Mutating a minibinder against an ABM domain-containing protein

The target is an ABM domain-containing protein from Vanrija.

Target sequence: MVWVTAAARQPPSPTHTMVFALVASFRAVDAAAAERIVDLLGKVRNFALSADEPGTLVYNPARKAADSLDFVVYEEYVDQAALGAHVTSTQFKTLEGEADKLFVGGKEGLKIEYVNRF

Starting binder: SKFSLIYRIVSRLVEEAKKGNLDIDEAIDTVNVILRKLEGEDDEDEEEQKELIRMLYELLRELEELRERQQ

Modelled complex:
Amino acid sequence: MVWVTAAARQPPSPTHTMVFALVASFRAVDAAAAERIVDLLGKVRNFALSADEPGTLVYNPARKAADSLDFVVYEEYVDQAALGAHVTSTQFKTLEGEADKLFVGGKEGLKIEYVNRF
Amino acid sequence: SKFSLIYRIVSRLVEEAKKGNLDIDEAIDTVNVILRKLEGEDDEDEEEQKELIRMLYELLRELEELRERQQ
């Protein structure tokens, strides 16, 4: 019997180093929370791009508009395990400790989409 | 919410691995990296951290069972 799921996936074209990528999104509860999130995400980004997280390749926080309450973070890692190192960092834990007060929906307001960079 | 951001990130990873959108072996490695970091920390007295660790082991078991079914 032929494996339909195995046959359905197309292999990528000539290989380059594959990265592990994701988009995180969430909404600040108000403008003051948004300013706090900017500060906290700046510290997360600075550490993520430091020599102490060598597996983090890209960490780009952004707002959907300059004064928007809606945030997105585009992230790339050398592999999935490097994401594990990132989410256990002290800077990430500091953000986590405040998320229930800062995010609409608290920690449950965080949305994660794993994506394939092309 | 009772769940940490770590659990939300990892549970979403496991969902995508179950759909075949992410590599199962890499997902298992990711969960193990997180577990080693959490278990190596001196702050293990919190009931919430112990519960997180328990829930992550449940996800790990799901991934390992899925890997065995694909052999």
């Amino acid at each position: 019997m032929v494996w339909v799921t195995a046959a359905a996936r197309q292999p990528p074209s000539p290989t380059h180093t594959m990265v592990f990528a994701l988009v995180a999104s969430f909404r600040a509860v108000d403008a003051a929370a948004a300013e706090r999130i900017v500060d906290l995400l700046g510290k997360v980004r600075n550490f993520a791009l430091s020599a102490d997280e060598p597996g983090t390749l890209v960490y780009n926080p952004a707002r959907k508009a300059a004064d928007s309450l809606d945030f997105v973070v585009y992230e790339e890692y050398v592999d999935q395990a490097a994401l594990g190192a990132h989410v256990t960092s002290t800077q990430f834990k500091t953000l986590e400790g405040e998320a229930d007060k800062l995010f609409v929906g608290g920690k449950e307001g965080l949305k994660i989409e794993y994506v394939n960079r092309f | 919410s009772k769940f940490s951001l770590i659990y939300r990130i990892v549970s979403r990873l496991v969902e995508e691995a179950k759909k075949g959108n992410l590599d199962i072996d890499e997902a298992i490695d990711t969960v193990n990296v997180i577990l080693r970091k959490l278990e190596g920390e001196d702050d293990e007295d919190e009931e919430e951290q112990k519960e997180l660790i328990r829930m992550l082991y449940e996800l790990l078991r799901e991934l390992e069972e899925l890997r065995e079914r694909q052999q």

Every structure here is computed, and every effect on binding comes from calculation rather than experiment.

1. We begin with K37R. Lys37, in the binder's second helix, rests against the target's Thr88. The predicted verdict is neutral, so the starting design remains the current lead. Arginine keeps Thr88 and adds Ala85, but one long, positive side chain seems to serve as well as the other.

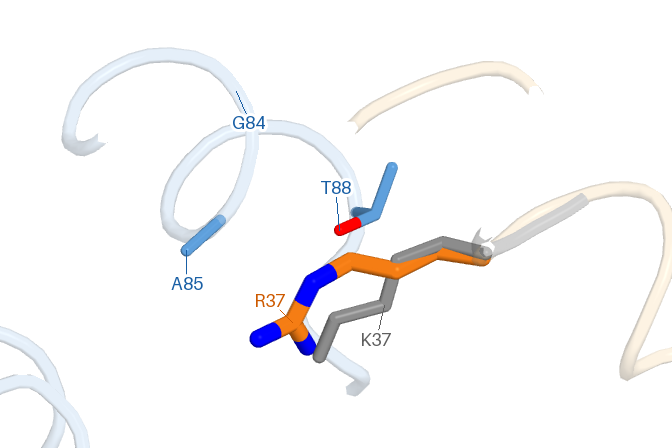
K37R beside target Gly84, Ala85 and Thr88, with the old side chain gray, the new one orange and the target blue. These views use one predicted model apiece and draw its polar contacts as dashes; the text counts only contacts that most of the models share.

2. Next comes F3D/E16D. The binder's Phe3, in a loop, only grazes target Lys107, and its Glu16, in the first helix, grazes Tyr114. The modelled complex holds together as before, and we keep neither mutation. Asp3 meets Lys107 but lies near the target's Asp100, so attraction and repulsion may cancel. Asp16 stays marginal.

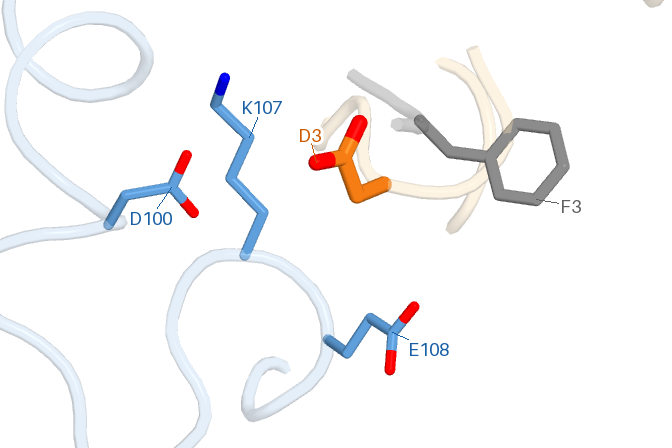
F3D with target Asp100, Lys107 and Glu108.

3. L13A trims a first-helix leucine that touches target Phe20, Gln80 and Tyr114. The binder's predicted hold is unchanged, and leucine stays. Alanine reaches only Tyr114, and two hydrogen bonds from the second helix disappear, so these contacts apparently matter little here.

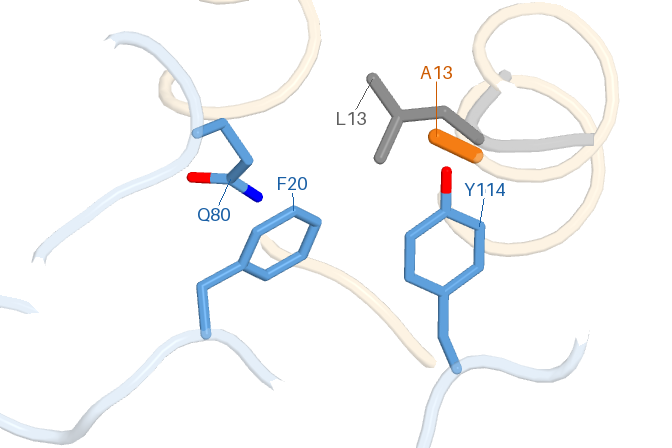
L13A with target Phe20, Gln80 and Tyr114.

4. R8Y replaces a first-helix arginine that hydrogen-bonds to the target backbone at Lys107, Glu108 and Leu110. This mutant is expected to bind about as strongly as the current lead, and we set it aside. Tyrosine lies along target Leu110, Lys111 and Ile112, bonding to the backbone of Ile112, which perhaps repays what is lost.

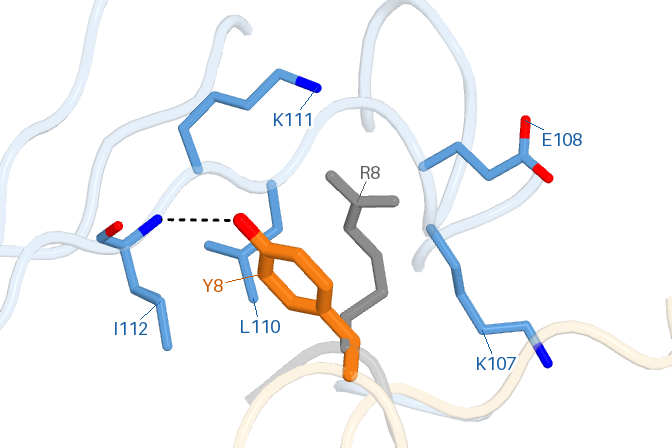
R8Y with target Lys107, Glu108, Leu110, Lys111 and Ile112.

5. Now take R12I. The binder's Arg12 lies across a target strand, touching Ile112 and Tyr114, bonding to the Ile112 backbone and forming a salt bridge with Glu113. The computed verdict is neutral, so arginine stays. Isoleucine keeps only the nonpolar contacts, suggesting that covering this strand can suffice without a charge pair.

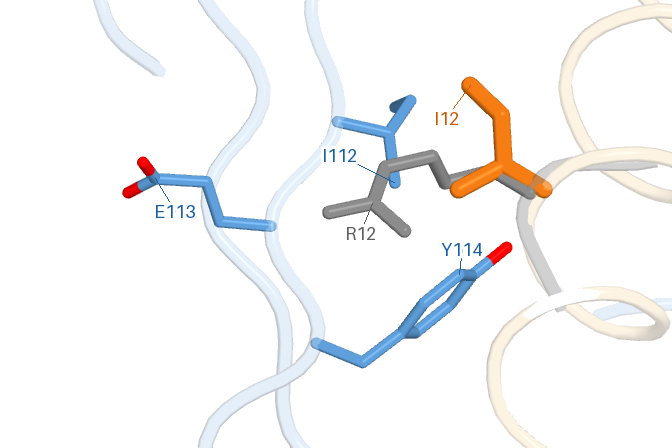
R12I with target Ile112, Glu113 and Tyr114.

6. L5F/R8Q changes two first-helix positions. Leu5 sits among target Phe92, Glu96, Ala99, Lys107 and Leu110, while Arg8 makes its three backbone bonds. Owing to this pair, the modelled complex strengthens, and the mutant becomes the current lead. Phe5 keeps leucine's partners and also reaches target Leu95 and Phe103, while Gln8 retains just the bond to Lys107. The larger ring plausibly fills a hydrophobic pocket better, though this mutant alone cannot separate the two mutations.

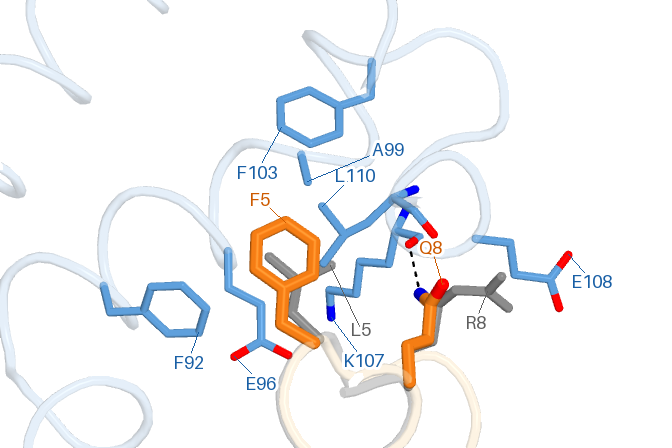
L5F/R8Q with target Phe92, Glu96, Ala99, Phe103, Lys107, Glu108 and Leu110.

7. We turn to L38H, at a second-helix leucine that just brushes target Thr88. With histidine, the predicted hold loosens, so we keep leucine. His38 finds no lasting partner, and the binder's Gln8 loses its bond to Lys107. So slight a contact hardly explains the loss; leucine may instead help support the binder's own fold.

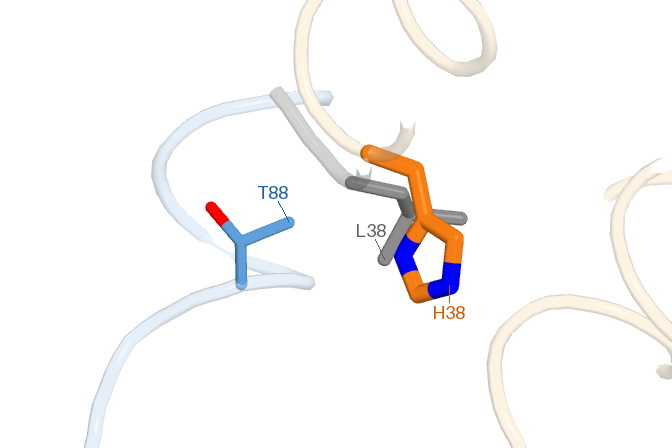
L38H with target Thr88.

8. I34L swaps isomers in the second helix, where Ile34 leans on target Val87. It seems, from the prediction, that this mutant binds less strongly than the current lead, and we drop it. Leucine touches Gly84 instead, and the binder's Arg12 loses its salt bridge. Isoleucine's branch close to the backbone probably suits Val87 better.

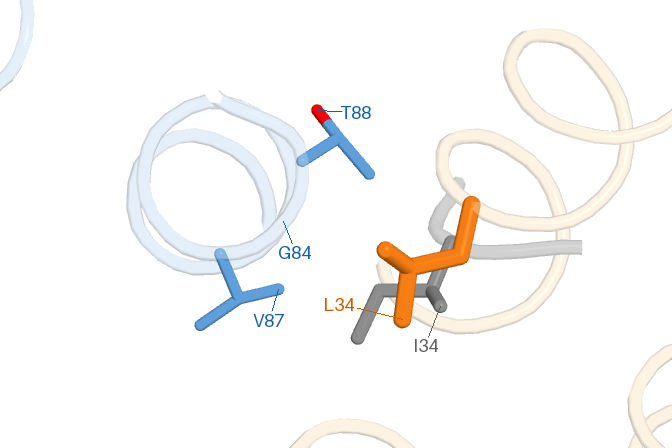
I34L with target Gly84, Val87 and Thr88.

9. Consider F3N/L13M. In the current lead, Phe3 touches target Glu108 and Leu13 touches Tyr114. The predicted verdict is a gain, and we carry both mutations forward. Asn3 keeps Glu108, while Met13 reaches Phe20 as well as Tyr114, although the binder's Gln8 and Arg12 lose their bonds to the target backbone. Flexible methionine may fit the aromatic rings, and asparagine may suit the charged surroundings, but we cannot credit either alone.

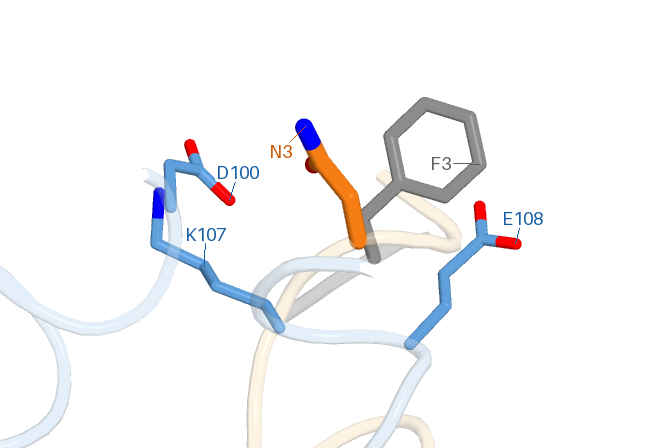
F3N with target Asp100, Lys107 and Glu108.

10. In Q8R/K37R, the outgoing Gln8 touches target Glu108 and Leu110, and Lys37 lies over Gly84, Ala85 and Thr88. The computed complex is as stable as before, and the current lead stands. Arg8 bonds to the backbone of Glu108 and Leu110, and Arg37 to Thr88. Such bonds may do little more than replace bonds to water.

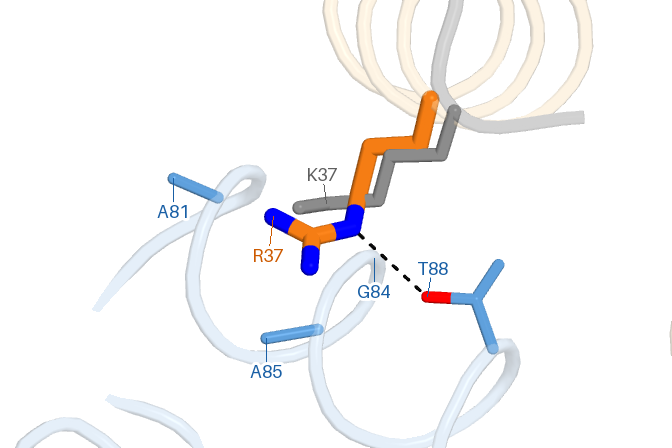
K37R with target Ala81, Gly84, Ala85 and Thr88.

11. K37R/E41S alters that same lysine together with the binder's Glu41, a loop residue salt-bridged to target Lys93. The predicted hold is unchanged, and neither mutation stays. Arg37 covers the same three residues, while Ser41 loses steady contact with the target. The salt bridge therefore looks dispensable.

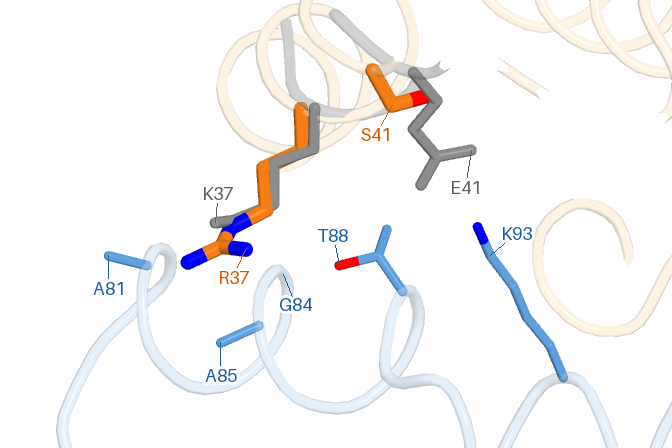
K37R/E41S with target Ala81, Gly84, Ala85, Thr88 and Lys93.

12. Now we try Q8R alone, replacing the glutamine beside target Glu108 and Leu110. This mutant is expected to bind about as strongly as the current lead, so glutamine remains. Arginine again bonds to the backbone of both residues. Since reversing R8Q makes so little difference, L5F is the likelier source of the gain in mutant 6.

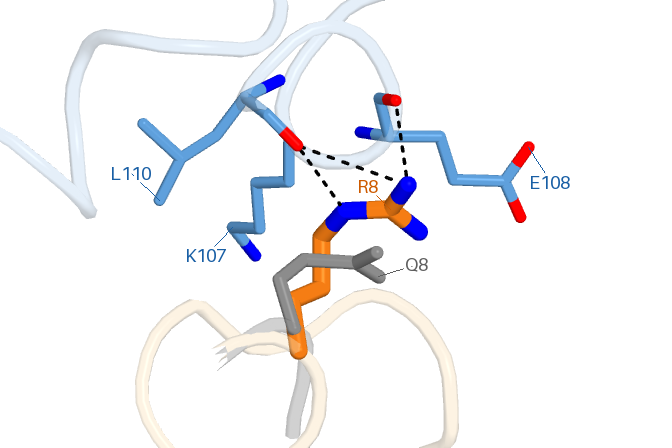
Q8R with target Lys107, Glu108 and Leu110.

13. I34M/K37Q changes the binder's Ile34, against target Val87, and Lys37, over Gly84, Ala85 and Thr88. The computed verdict is a loss, and we discard the pair. Met34 touches Leu83 instead, Gln37 keeps only Gly84, and the binder's Ile9 also leaves Val87. Either mutation could be responsible, but as with I34L, a weaker prediction accompanies lost contact with Val87.

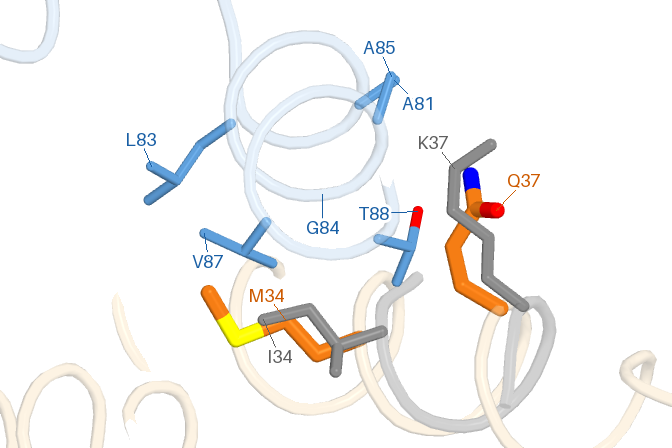
I34M/K37Q with target Ala81, Leu83, Gly84, Ala85, Val87 and Thr88.

14. E41Q removes the charge from the binder's glutamate that pairs with target Lys93. The modelled complex stays as it was, and we retain glutamate. Glutamine hydrogen-bonds to the same lysine, another hint that this position needs no charge.

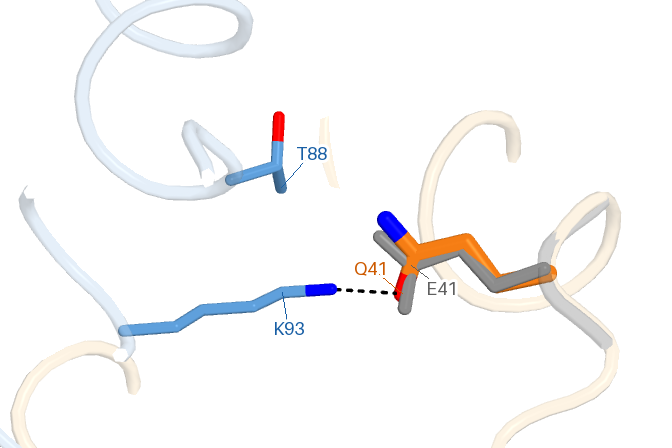
E41Q with target Thr88 and Lys93.

15. A27S adds a hydroxyl to a second-helix alanine that has no stable target contact in the current lead. With serine, the predicted hold tightens, and this becomes the current lead. Ser27 hydrogen-bonds to target Gln80. Other contacts shift, with the binder's Ile9 reaching Leu110, Leu22 reaching Phe20 and Glu26 reaching Gln80, while Asp29 and Val33 leave Gln80. A short polar side chain may anchor this helix without crowding it.

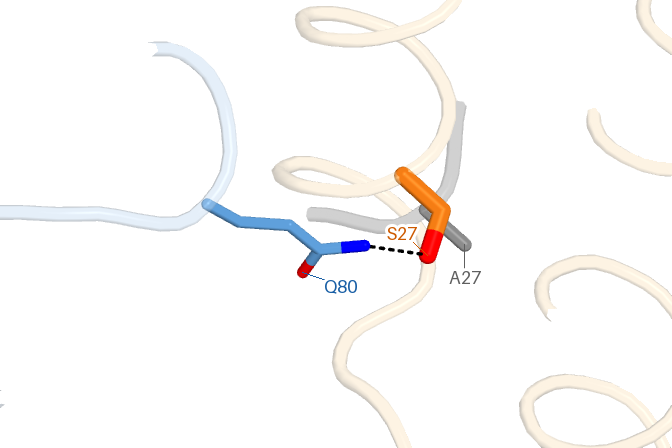
A27S with target Gln80.

16. Next is R12K/K37N. The binder's Arg12 touches target Ile112 and Tyr114 and pairs with Glu113, while Lys37 now touches only Thr88. Predicted binding is about as strong as for the current lead, which we keep. Lys12 preserves all three interactions, Asn37 hydrogen-bonds to Thr88, and the binder's Leu38 settles against that threonine. Both replacements appear to be adequate stand-ins.

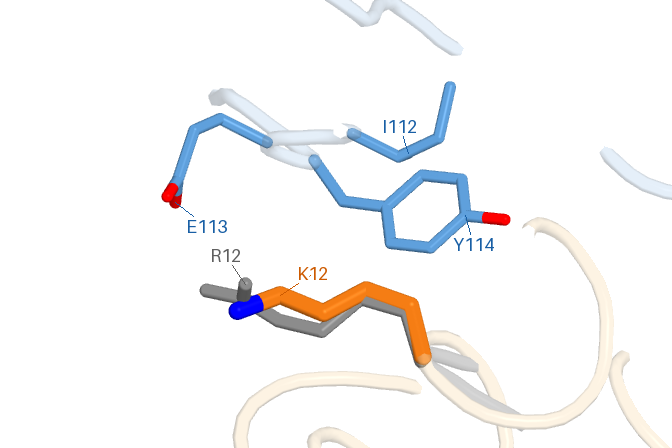
R12K with target Ile112, Glu113 and Tyr114.

17. K37N on its own shortens the binder's lysine beside target Thr88. The predicted verdict is neutral, so lysine stays. The asparagine's hydrogen bond and the Leu38 contact both recur, suggesting again that an extra bond to Thr88 buys little.

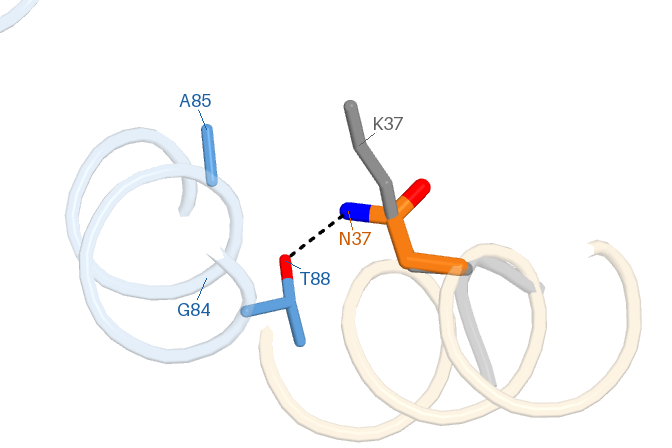
K37N with target Gly84, Ala85 and Thr88.

The best design overall is mutant 15, which carries F3N/L5F/R8Q/L13M/A27S. It is predicted to bind far better than the starting design, and its interface is modelled with confidence.

Final binder: SKNSFIYQIVSRMVEEAKKGNLDIDESIDTVNVILRKLEGEDDEDEEEQKELIRMLYELLRELEELRERQQ

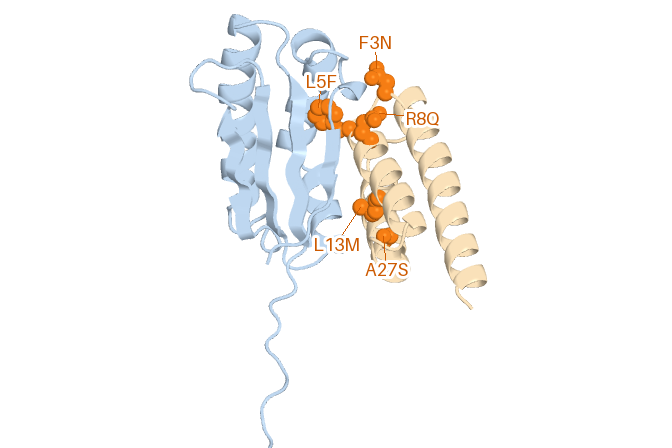
The whole final complex, with the target pale blue, the binder pale orange and the side chains that differ from the start as orange spheres.

So what does this target want? The predictions favor a hydrophobic center, led by an aromatic ring at binder position 5 in the pocket lined by target Phe92, Leu95, Ala99, Phe103 and Leu110. Beside it, the binder's Ile6, Ile9 and Ile34 gather around target Val87, though positions 6 and 9 were never varied. On the second helix, the predictions favor a small hydrogen-bonding side chain at position 27, where serine joins the binder's Thr30 in engaging target Gln80.

Asn3 and Met13 are favored as a pair. In the final model, Asn3 hydrogen-bonds to target Asp100, which an aspartate there would be expected to repel, and Met13 rests on Tyr114. Position 12 accepts arginine, lysine or isoleucine, all of which cover target Ile112 and Tyr114. Binder positions 8, 37 and 41 are permissive too, and adding hydrogen bonds at 8 or 37 brings no predicted gain.

What the predictions disfavor is replacing the binder's Ile34 with side chains that slip away from target Val87, or putting histidine in place of its Leu38, even though that leucine scarcely meets the target.